# Designing a minibinder against ThiS

This site on the thiamine biosynthesis protein ThiS, from the Terrabacteria group, poses a mixed chemical problem. Hydrophobic side chains lie across its strands and loops, interspersed with charged residues and polar backbone. A binder has to cover the greasy surface while accommodating the polar groups beside it.

Target sequence: MKINGQTAELVKTITLEEFLIEKNYNLSRIAVELNGVIVPKGKFAGIVLNDADCLEIVSFVGGG

Starting binder, 81 residues: SEEMERIRKALIEAAEIVLKYAPEYPKARGKIEKNYERLKVVSDDELINTAFRIYLAAKRGMSGKAKEIALNELRKVFKVN

A model of the two together, with the target as the first chain:
């Protein structure tokens, strides 16, 4: 799969929400586009990632 | 919150700069203008997605120095991961 233009490898079945938490993203401060579509935060848990997926992820600068 | 209002103000200012460099890119400019107006009124929860629409419009619809300037202004407020 691709994340912000870089190749990444999925090693297990994982949802978008689980993936973002595992990578330590602050879910209240990020935006995600999956395969050209911005994903509302309420939909993160219902999406299972696959090797063909392309993610663009941004977050507000700063934070705790 | 005060933090979110500071972020909203910073995004509005960044989008105004982005629009100065968009006149030669009418499709991108249209999307940026629409979301710039939305920055003023959307809830705090929608702020990052609204800003991201501006970023994507600039990234995909602008080119050369104008694109570099636009993306750099937006990166002052949020980070591409």
């Amino acid at each position: 799969m691709k994340i912000n233009g870089q190749t990444a490898e999925l090693v297990k079945t994982i949802t978008l929400e689980e993936f973002l938490i595992e990578k330590n993203y602050n879910l209240s401060r990020i935006a995600v586009e999956l395969n050209g579509v911005i994903v509302p935060k309420g939909k993160f848990a219902g999406i299972v990632l696959n090797d063909a997926d392309c993610l663009e992820i941004v977050s507000f600068v700063g934070g705790g | 919150s005060e933090e979110m209002e500071r972020i909203r103000k910073a995004l509005i200012e960044a989008a105004e700069i982005v629009l100065k460099y968009a006149p030669e890119y009418p499709k991108a400019r249209g999307k940026i203008e629409k979301n710039y107006e939305r920055l003023k009124v959307v809830s705090d929860d929608e702020l990052i997605n609204t800003a991201f629409r501006i970023y994507l419009a600039a990234k995909r619809g602008m080119s050369g120095k104008a694109k570099e300037i636009a993306l750099n202004e937006l990166r002052k407020v949020f980070k591409v991961n």

All structures and binding effects described here are computed estimates, which only experiments could confirm. Each variant is made from the best design so far, called the template, and compared with it. Target residues are labelled as such; all others belong to the binder.

## Helix 3 and the C-terminal segment

Q: L56, in helix 3, rests against target I38, while F78, in the tail loop, touches target V58 and F60. What does L56I/F78A do?

A: The pair is predicted to be damaging, and the starting design remains the template. No reliable binding pose emerges. Removing the ring at 78 may leave a hydrophobic gap, but either substitution could be responsible.

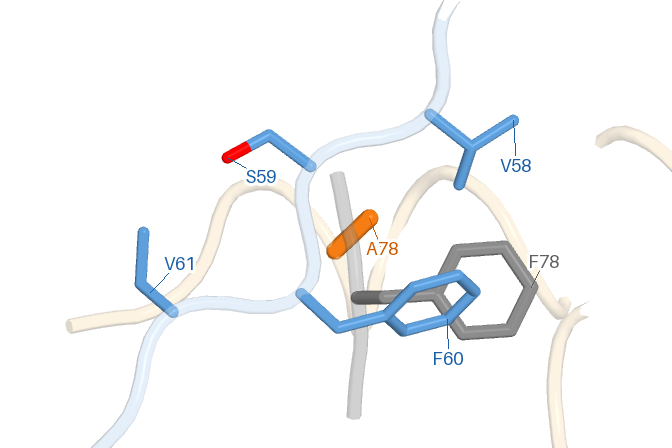
F78A is shown near target V58, S59, F60 and V61, with the old side chain gray, the new one orange and target residues blue. These views use one predicted model apiece and draw its polar contacts as dashes; a bond that most other predictions lack is treated as absent in the text.

Q: N49, in helix 3, touches target I38, and V77, in helix 4, shares a backbone hydrogen bond with target V61. How does N49Y/V77I fare?

A: It outperforms the start in silico and becomes the template. Y49 lies against target A31, I38, V39 and K41 and hydrogen-bonds to the backbone of target V39. I77 keeps the backbone bond and adds contact with target F60. Both larger side chains plausibly fill spare room, though their contributions cannot be separated.

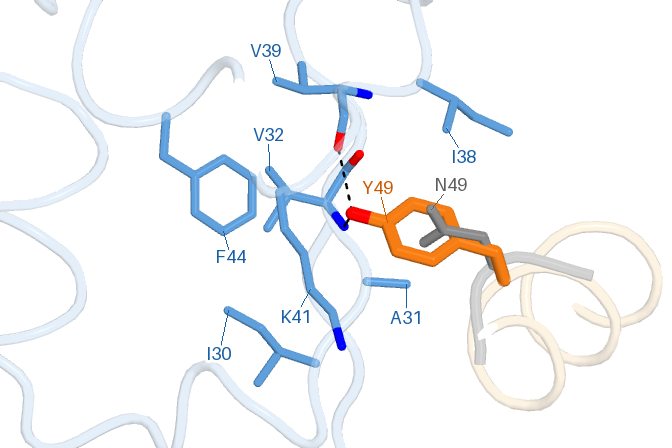
N49Y is shown with target A31, I38, V39 and K41.

## Helix 1 and the charged rim

Q: E3, in helix 1, forms a salt bridge with target R29. What follows from E3N?

A: The substitution is predicted to be tolerated, with no clear gain, so the template stays. The neutral amide only grazes target R29. The salt bridge probably contributes little, as is common for charge pairs exposed to water.

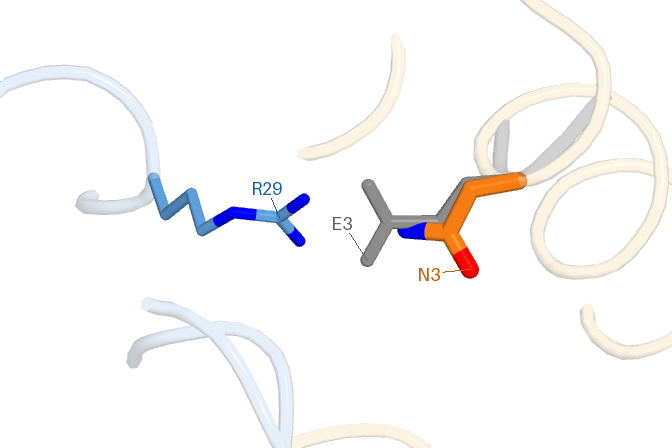
E3N is shown beside target R29.

## Helix 3 over the target's strands

Q: In helix 3, I48 contacts target I30, A31, V58, S59 and F60, and F52 covers target A31, V32, E33, E56 and V58. What happens with I48T/F52P?

A: The modelled interface deteriorates sharply, and the binder cannot be placed reliably. Threonine brings polarity into a hydrophobic contact, while proline removes a broad ring and tends to break helices. Either could explain the loss.

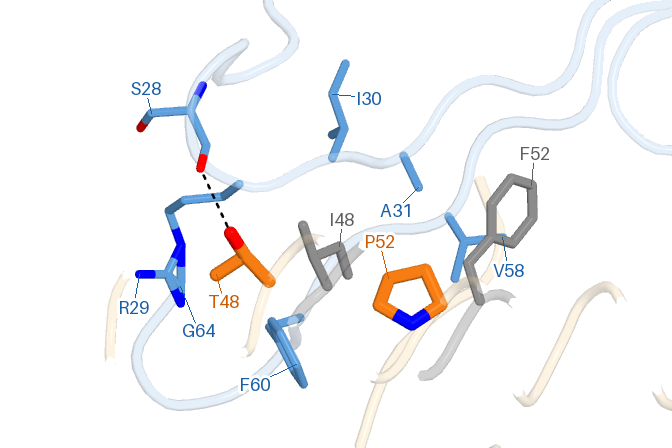
I48T/F52P is shown with target I30, A31, V58 and F60.

Q: Y49 spans target A31, I38, V39 and K41, and V80, in the tail, touches target N4. What is the effect of Y49S/V80I?

A: This variant is predicted to be very harmful. S49 only brushes target A31 and I38, and I80 contacts target V58. Losing the tyrosine's packing and hydrogen bond is a likely contributor, although V80I may share the blame.

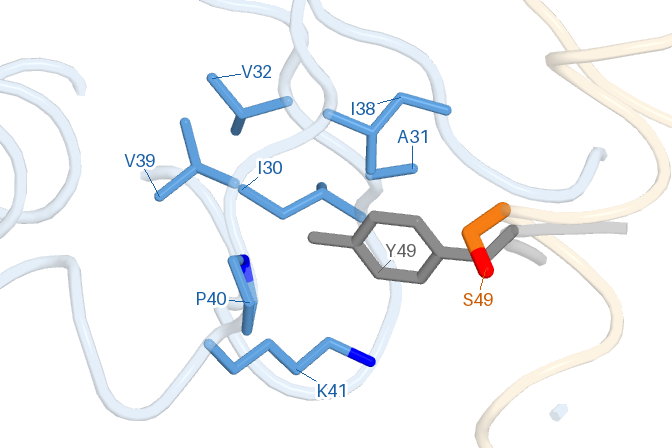
Y49S is shown among target A31, I38, V39 and K41.

Q: With Y49 on that same patch and F78 against target V58 and F60, how does Y49D/F78L compare?

A: The combination is predicted to be harmless but offers no advance, and it is not kept. D49 makes only glancing contact with target I30, A31, I38 and K41, while L78 touches target F60. Both substitutions could be neutral, or their effects could cancel.

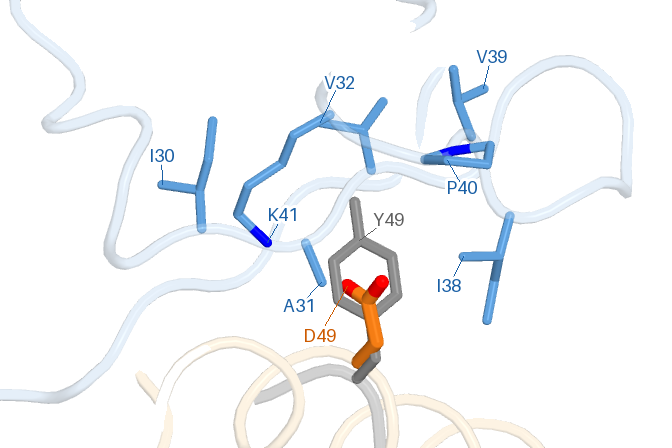
Y49D is shown with target I30, A31, I38 and K41.

Q: The ring of F52 lies over target A31, V32 and V58 and the acidic target residues E33 and E56. What does F52K do?

A: It underperforms the template in silico. K52 forms salt bridges with both glutamates, while K59 loses its own bridge to target E56. The new charge pairs probably fail to repay the loss of the ring and the cost of stripping water from lysine.

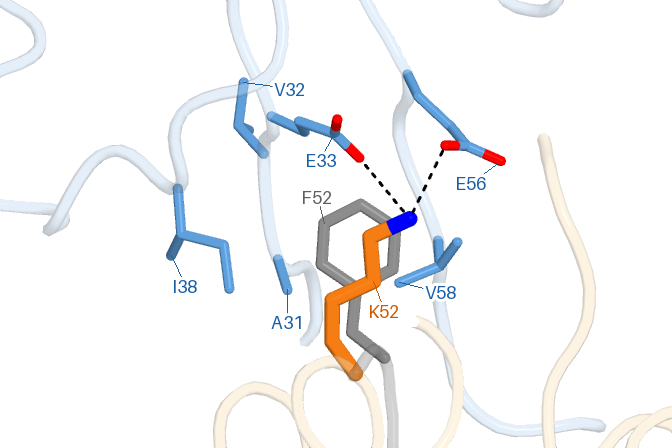
F52K is shown with target A31, E33, E56 and V58.

Q: In the present template, L56 leans on target E56. How does L56N fare?

A: The modelled interface deteriorates. N56 hydrogen-bonds to target E33, but F52 loses contact with target V32, and Y55 with target V58. A hydrogen bond that competes with water may be a poor exchange for leucine's nonpolar surface.

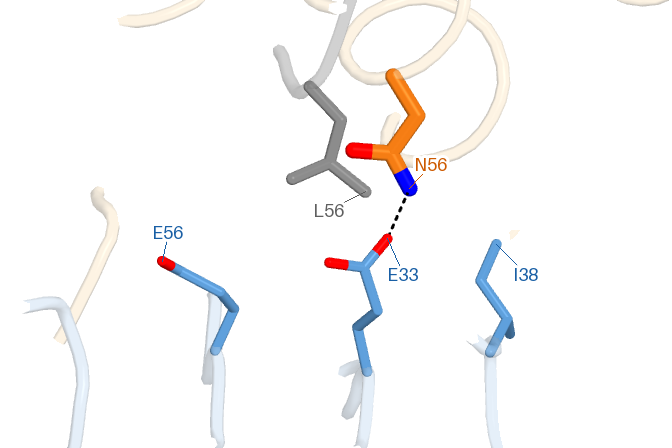
L56N is shown near target E33, I38 and E56.

## The target's loops on either side of helix 3

Q: I7, in helix 1, touches target F60, and Y49 packs along target A31, I38, V39 and K41. What comes of I7V/Y49N?

A: The pair is predicted to be harmful. V7 still reaches target F60, whereas N49 retains only target I38 and lacks the bond to the target backbone. This points to position 49 as the likelier cause, without excluding I7V.

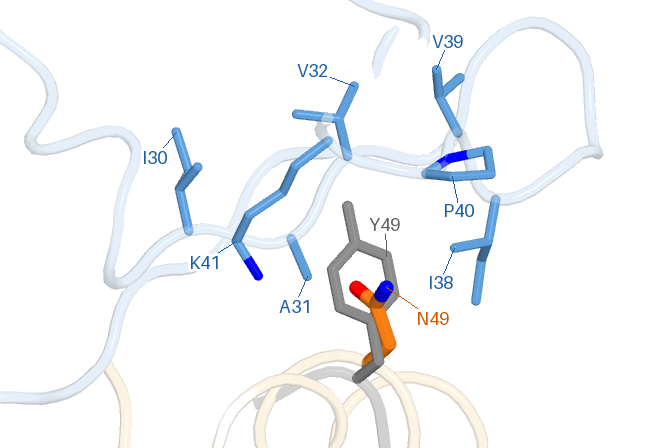
Y49N is shown with target A31, I38, V39 and K41.

Q: E3 pairs with target R29, and F78 sits against target V58 and F60. What happens with E3G/F78A?

A: The variant underperforms in silico. G3 has no stable target contact. A78 still touches target F60 and A51 joins it, but M4, I7 and L47 all lose that ring. Since E3N is tolerated, loosened packing seems a better explanation than the missing salt bridge, though glycine could also unsettle helix 1.

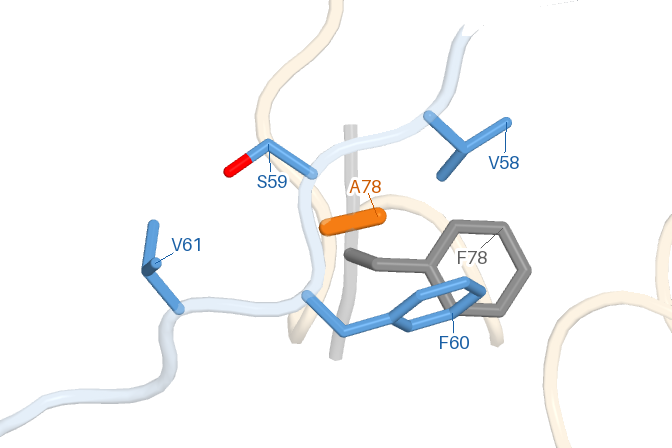
F78A is shown beside target V58, S59, F60 and V61.

Q: L47, in helix 3, contacts target F60, and Y49 both packs against and hydrogen-bonds to target V39. What does L47E/Y49W do?

A: It is predicted to be severely damaging. With no dependable pose, there are no contacts to explain why. Glutamate may be unwelcome beside a hydrophobic cluster, or tryptophan may not fit the tyrosine's space.

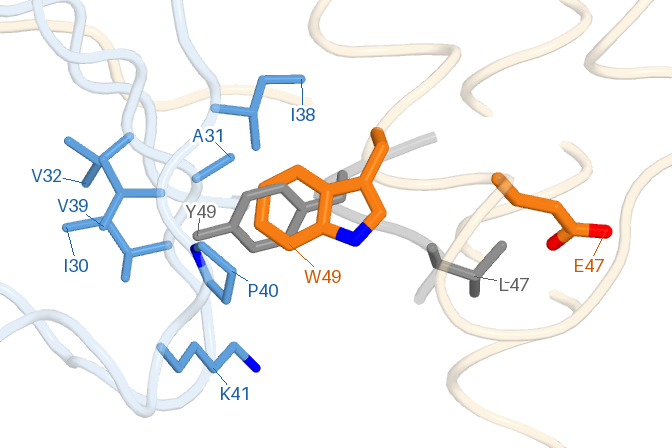
L47E/Y49W is shown with target A31, I38, V39 and K41.

Q: F78 touches target V58 and F60. How does F78L fare alone?

A: The substitution is predicted to be advantageous and joins the template. L78 keeps contact with target F60 but not target V58, so the contacts do not explain the gain. Leucine may simply fit more comfortably. The result also suggests that Y49D carries a cost, which F78L offsets in the earlier pair.

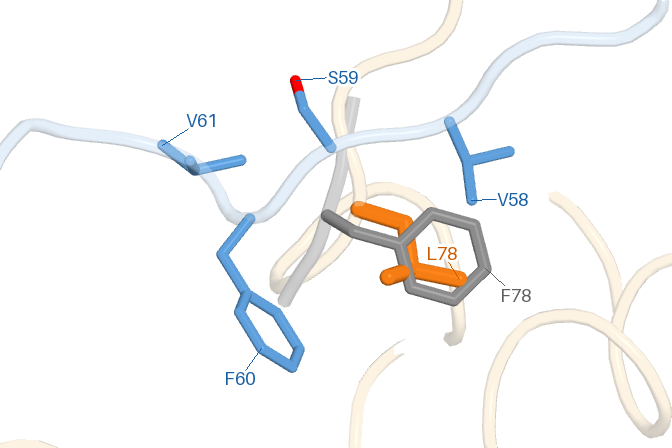
F78L is shown near target V58, S59, F60 and V61.

## The middle of helix 3

Q: F52 covers target A31, V32, E33, E56 and V58. What is the effect of F52Y?

A: The modelled interface improves greatly, and this variant becomes the template. Y52 packs against target A31, E33, I38 and V58 and hydrogen-bonds to target E33. Nearby, Y49 gains contact with target P40, and L56 with target I38. Tyrosine probably suits this mixed surface because it offers the glutamate a partner while keeping the ring that lysine lacks.

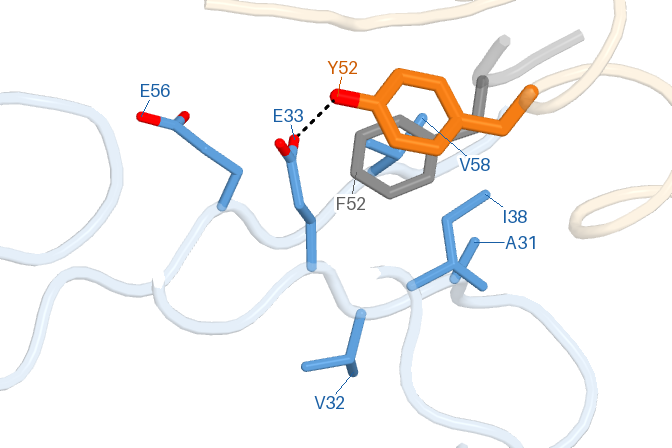
F52Y is shown with target A31, E33, I38 and V58.

Q: L47 now only skims target F60. Y49 contacts target A31 and I38 through K41, and hydrogen-bonds to the backbone of target V32 and V39. What follows from L47I/Y49F?

A: This variant underperforms by a wide margin in silico. The binder shifts, leaving I47 without steady contact and putting F49 on target A31, V32, E33, I38, E56 and V58, roughly where Y52 sits in the template. The Y49 hydroxyl may help hold the helix in register, although L47I could also contribute.

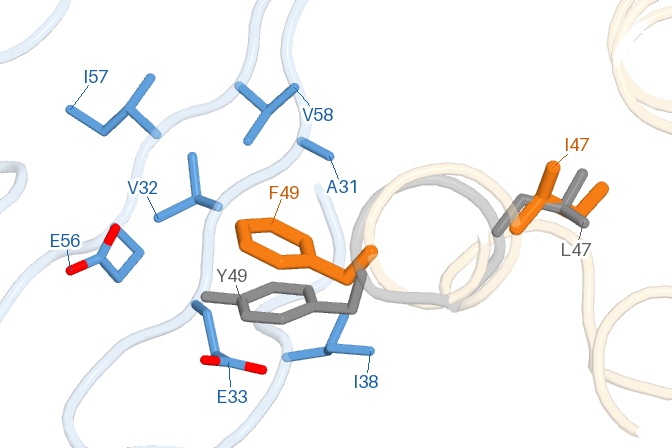
L47I/Y49F is shown with target A31, E33, I38, E56 and V58, with the old binder laid onto the new pose.

## Around target V58 and F60

Q: I77 touches target F60 and shares a backbone hydrogen bond with target V61. What does I77L do?

A: It performs about level with the template in silico and is not adopted. L77 preserves the backbone bond, though neither it nor M4 now packs against target F60. Those side-chain contacts appear dispensable.

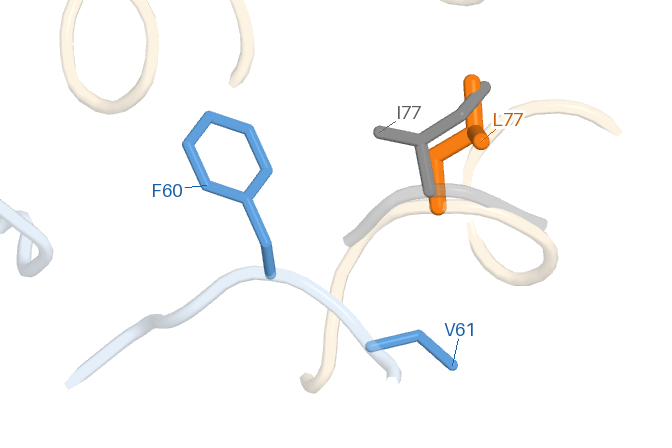
I77L is shown beside target F60 and V61.

Q: Y52 lies on target A31, I38 and V58 and hydrogen-bonds to target E33. How does Y52L compare?

A: Leucine is predicted to be damaging here. It touches target A31, V32, I38 and V58 but cannot supply the hydrogen bond. Hydrophobic character alone seems to meet only part of this position's needs.

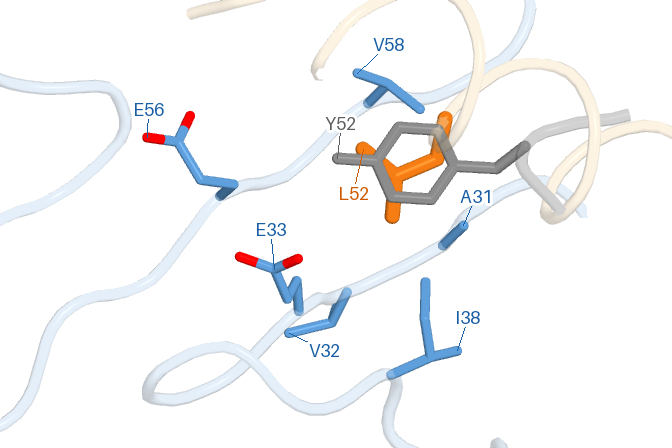
Y52L is shown among target A31, V32, E33, I38 and V58.

Q: M4, in helix 1, and I77 both contact target F60. What happens with M4H/I77L?

A: The pair is predicted to be tolerated, and the template is unchanged. H4 lightly brushes target R29, L77 keeps the backbone bond to target V61, and L47 regains target F60. The edge of this cluster apparently has room to rearrange.

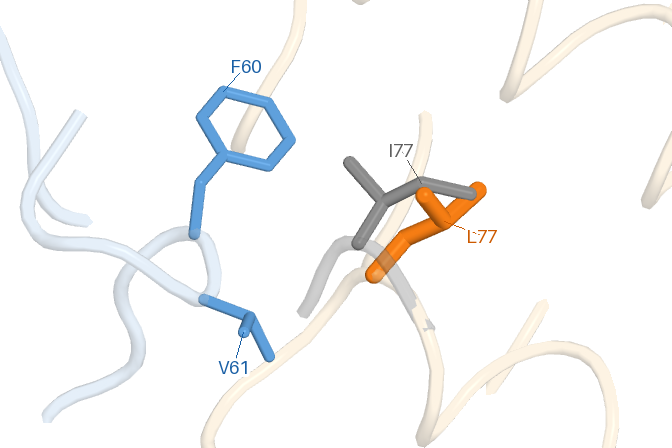
I77L is shown with target F60 and V61.

Q: I48 nestles among target R29, I30, A31, V58, S59 and F60. What is the effect of I48F?

A: The modelled interface deteriorates severely, and no trustworthy pose is found. The rigid ring is probably too large, or poorly shaped, for a recess that isoleucine fills.

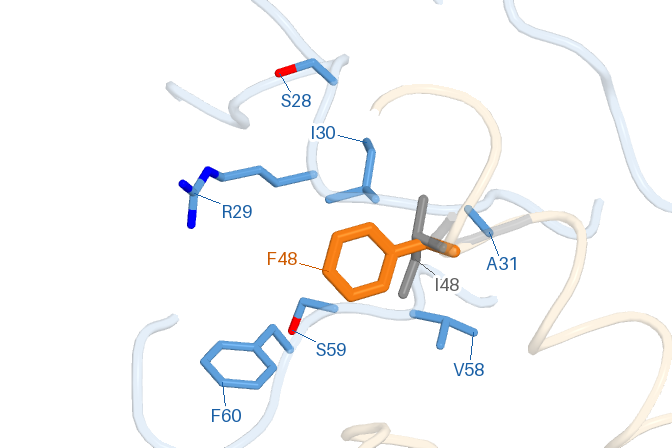
I48F is shown with target R29, I30, A31, V58, S59 and F60.

## The whole interface

The best design carries N49Y/F52Y/V77I/F78L. It far outperforms the start in silico, and its interface is predicted with confidence.

Final sequence: SEEMERIRKALIEAAEIVLKYAPEYPKARGKIEKNYERLKVVSDDELIYTAYRIYLAAKRGMSGKAKEIALNELRKILKVN

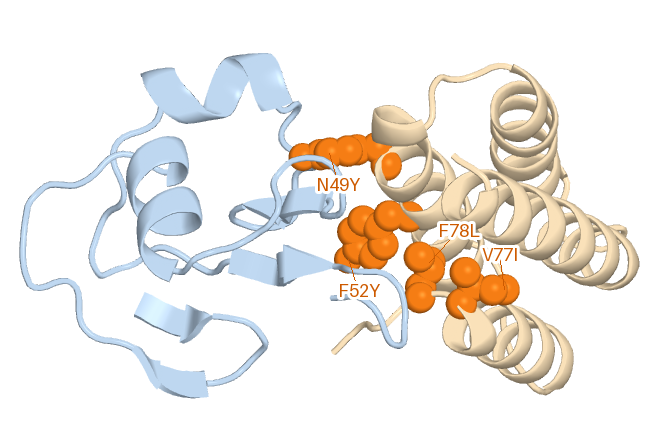
The final complex is shown with the target pale blue, the binder pale orange and the side chains that differ from the start as orange spheres.

The predictions favor an interface carried by positions 48, 49 and 52 of helix 3. Isoleucine at 48 fits between target A31 and F60. Tyrosine at 49 lies along target I38 through K41 and bonds to the target backbone, while tyrosine at 52 covers the strands and bonds to target E33. Leucine is preferred over phenylalanine at 78, beside target F60, and the backbones of 77 and 79 pair with target V61 and S59. The side chains at 3, 4 and 77 allow some latitude.

The predictions argue against phenylalanine at 48, lysine or leucine at 52, and asparagine at 56. Paired substitutions also suggest, less certainly, avoiding proline in helix 3, alanine at 78 and replacements for Y49. At the centre of this site, polar contacts are favored when the side chain that makes them also preserves hydrophobic packing.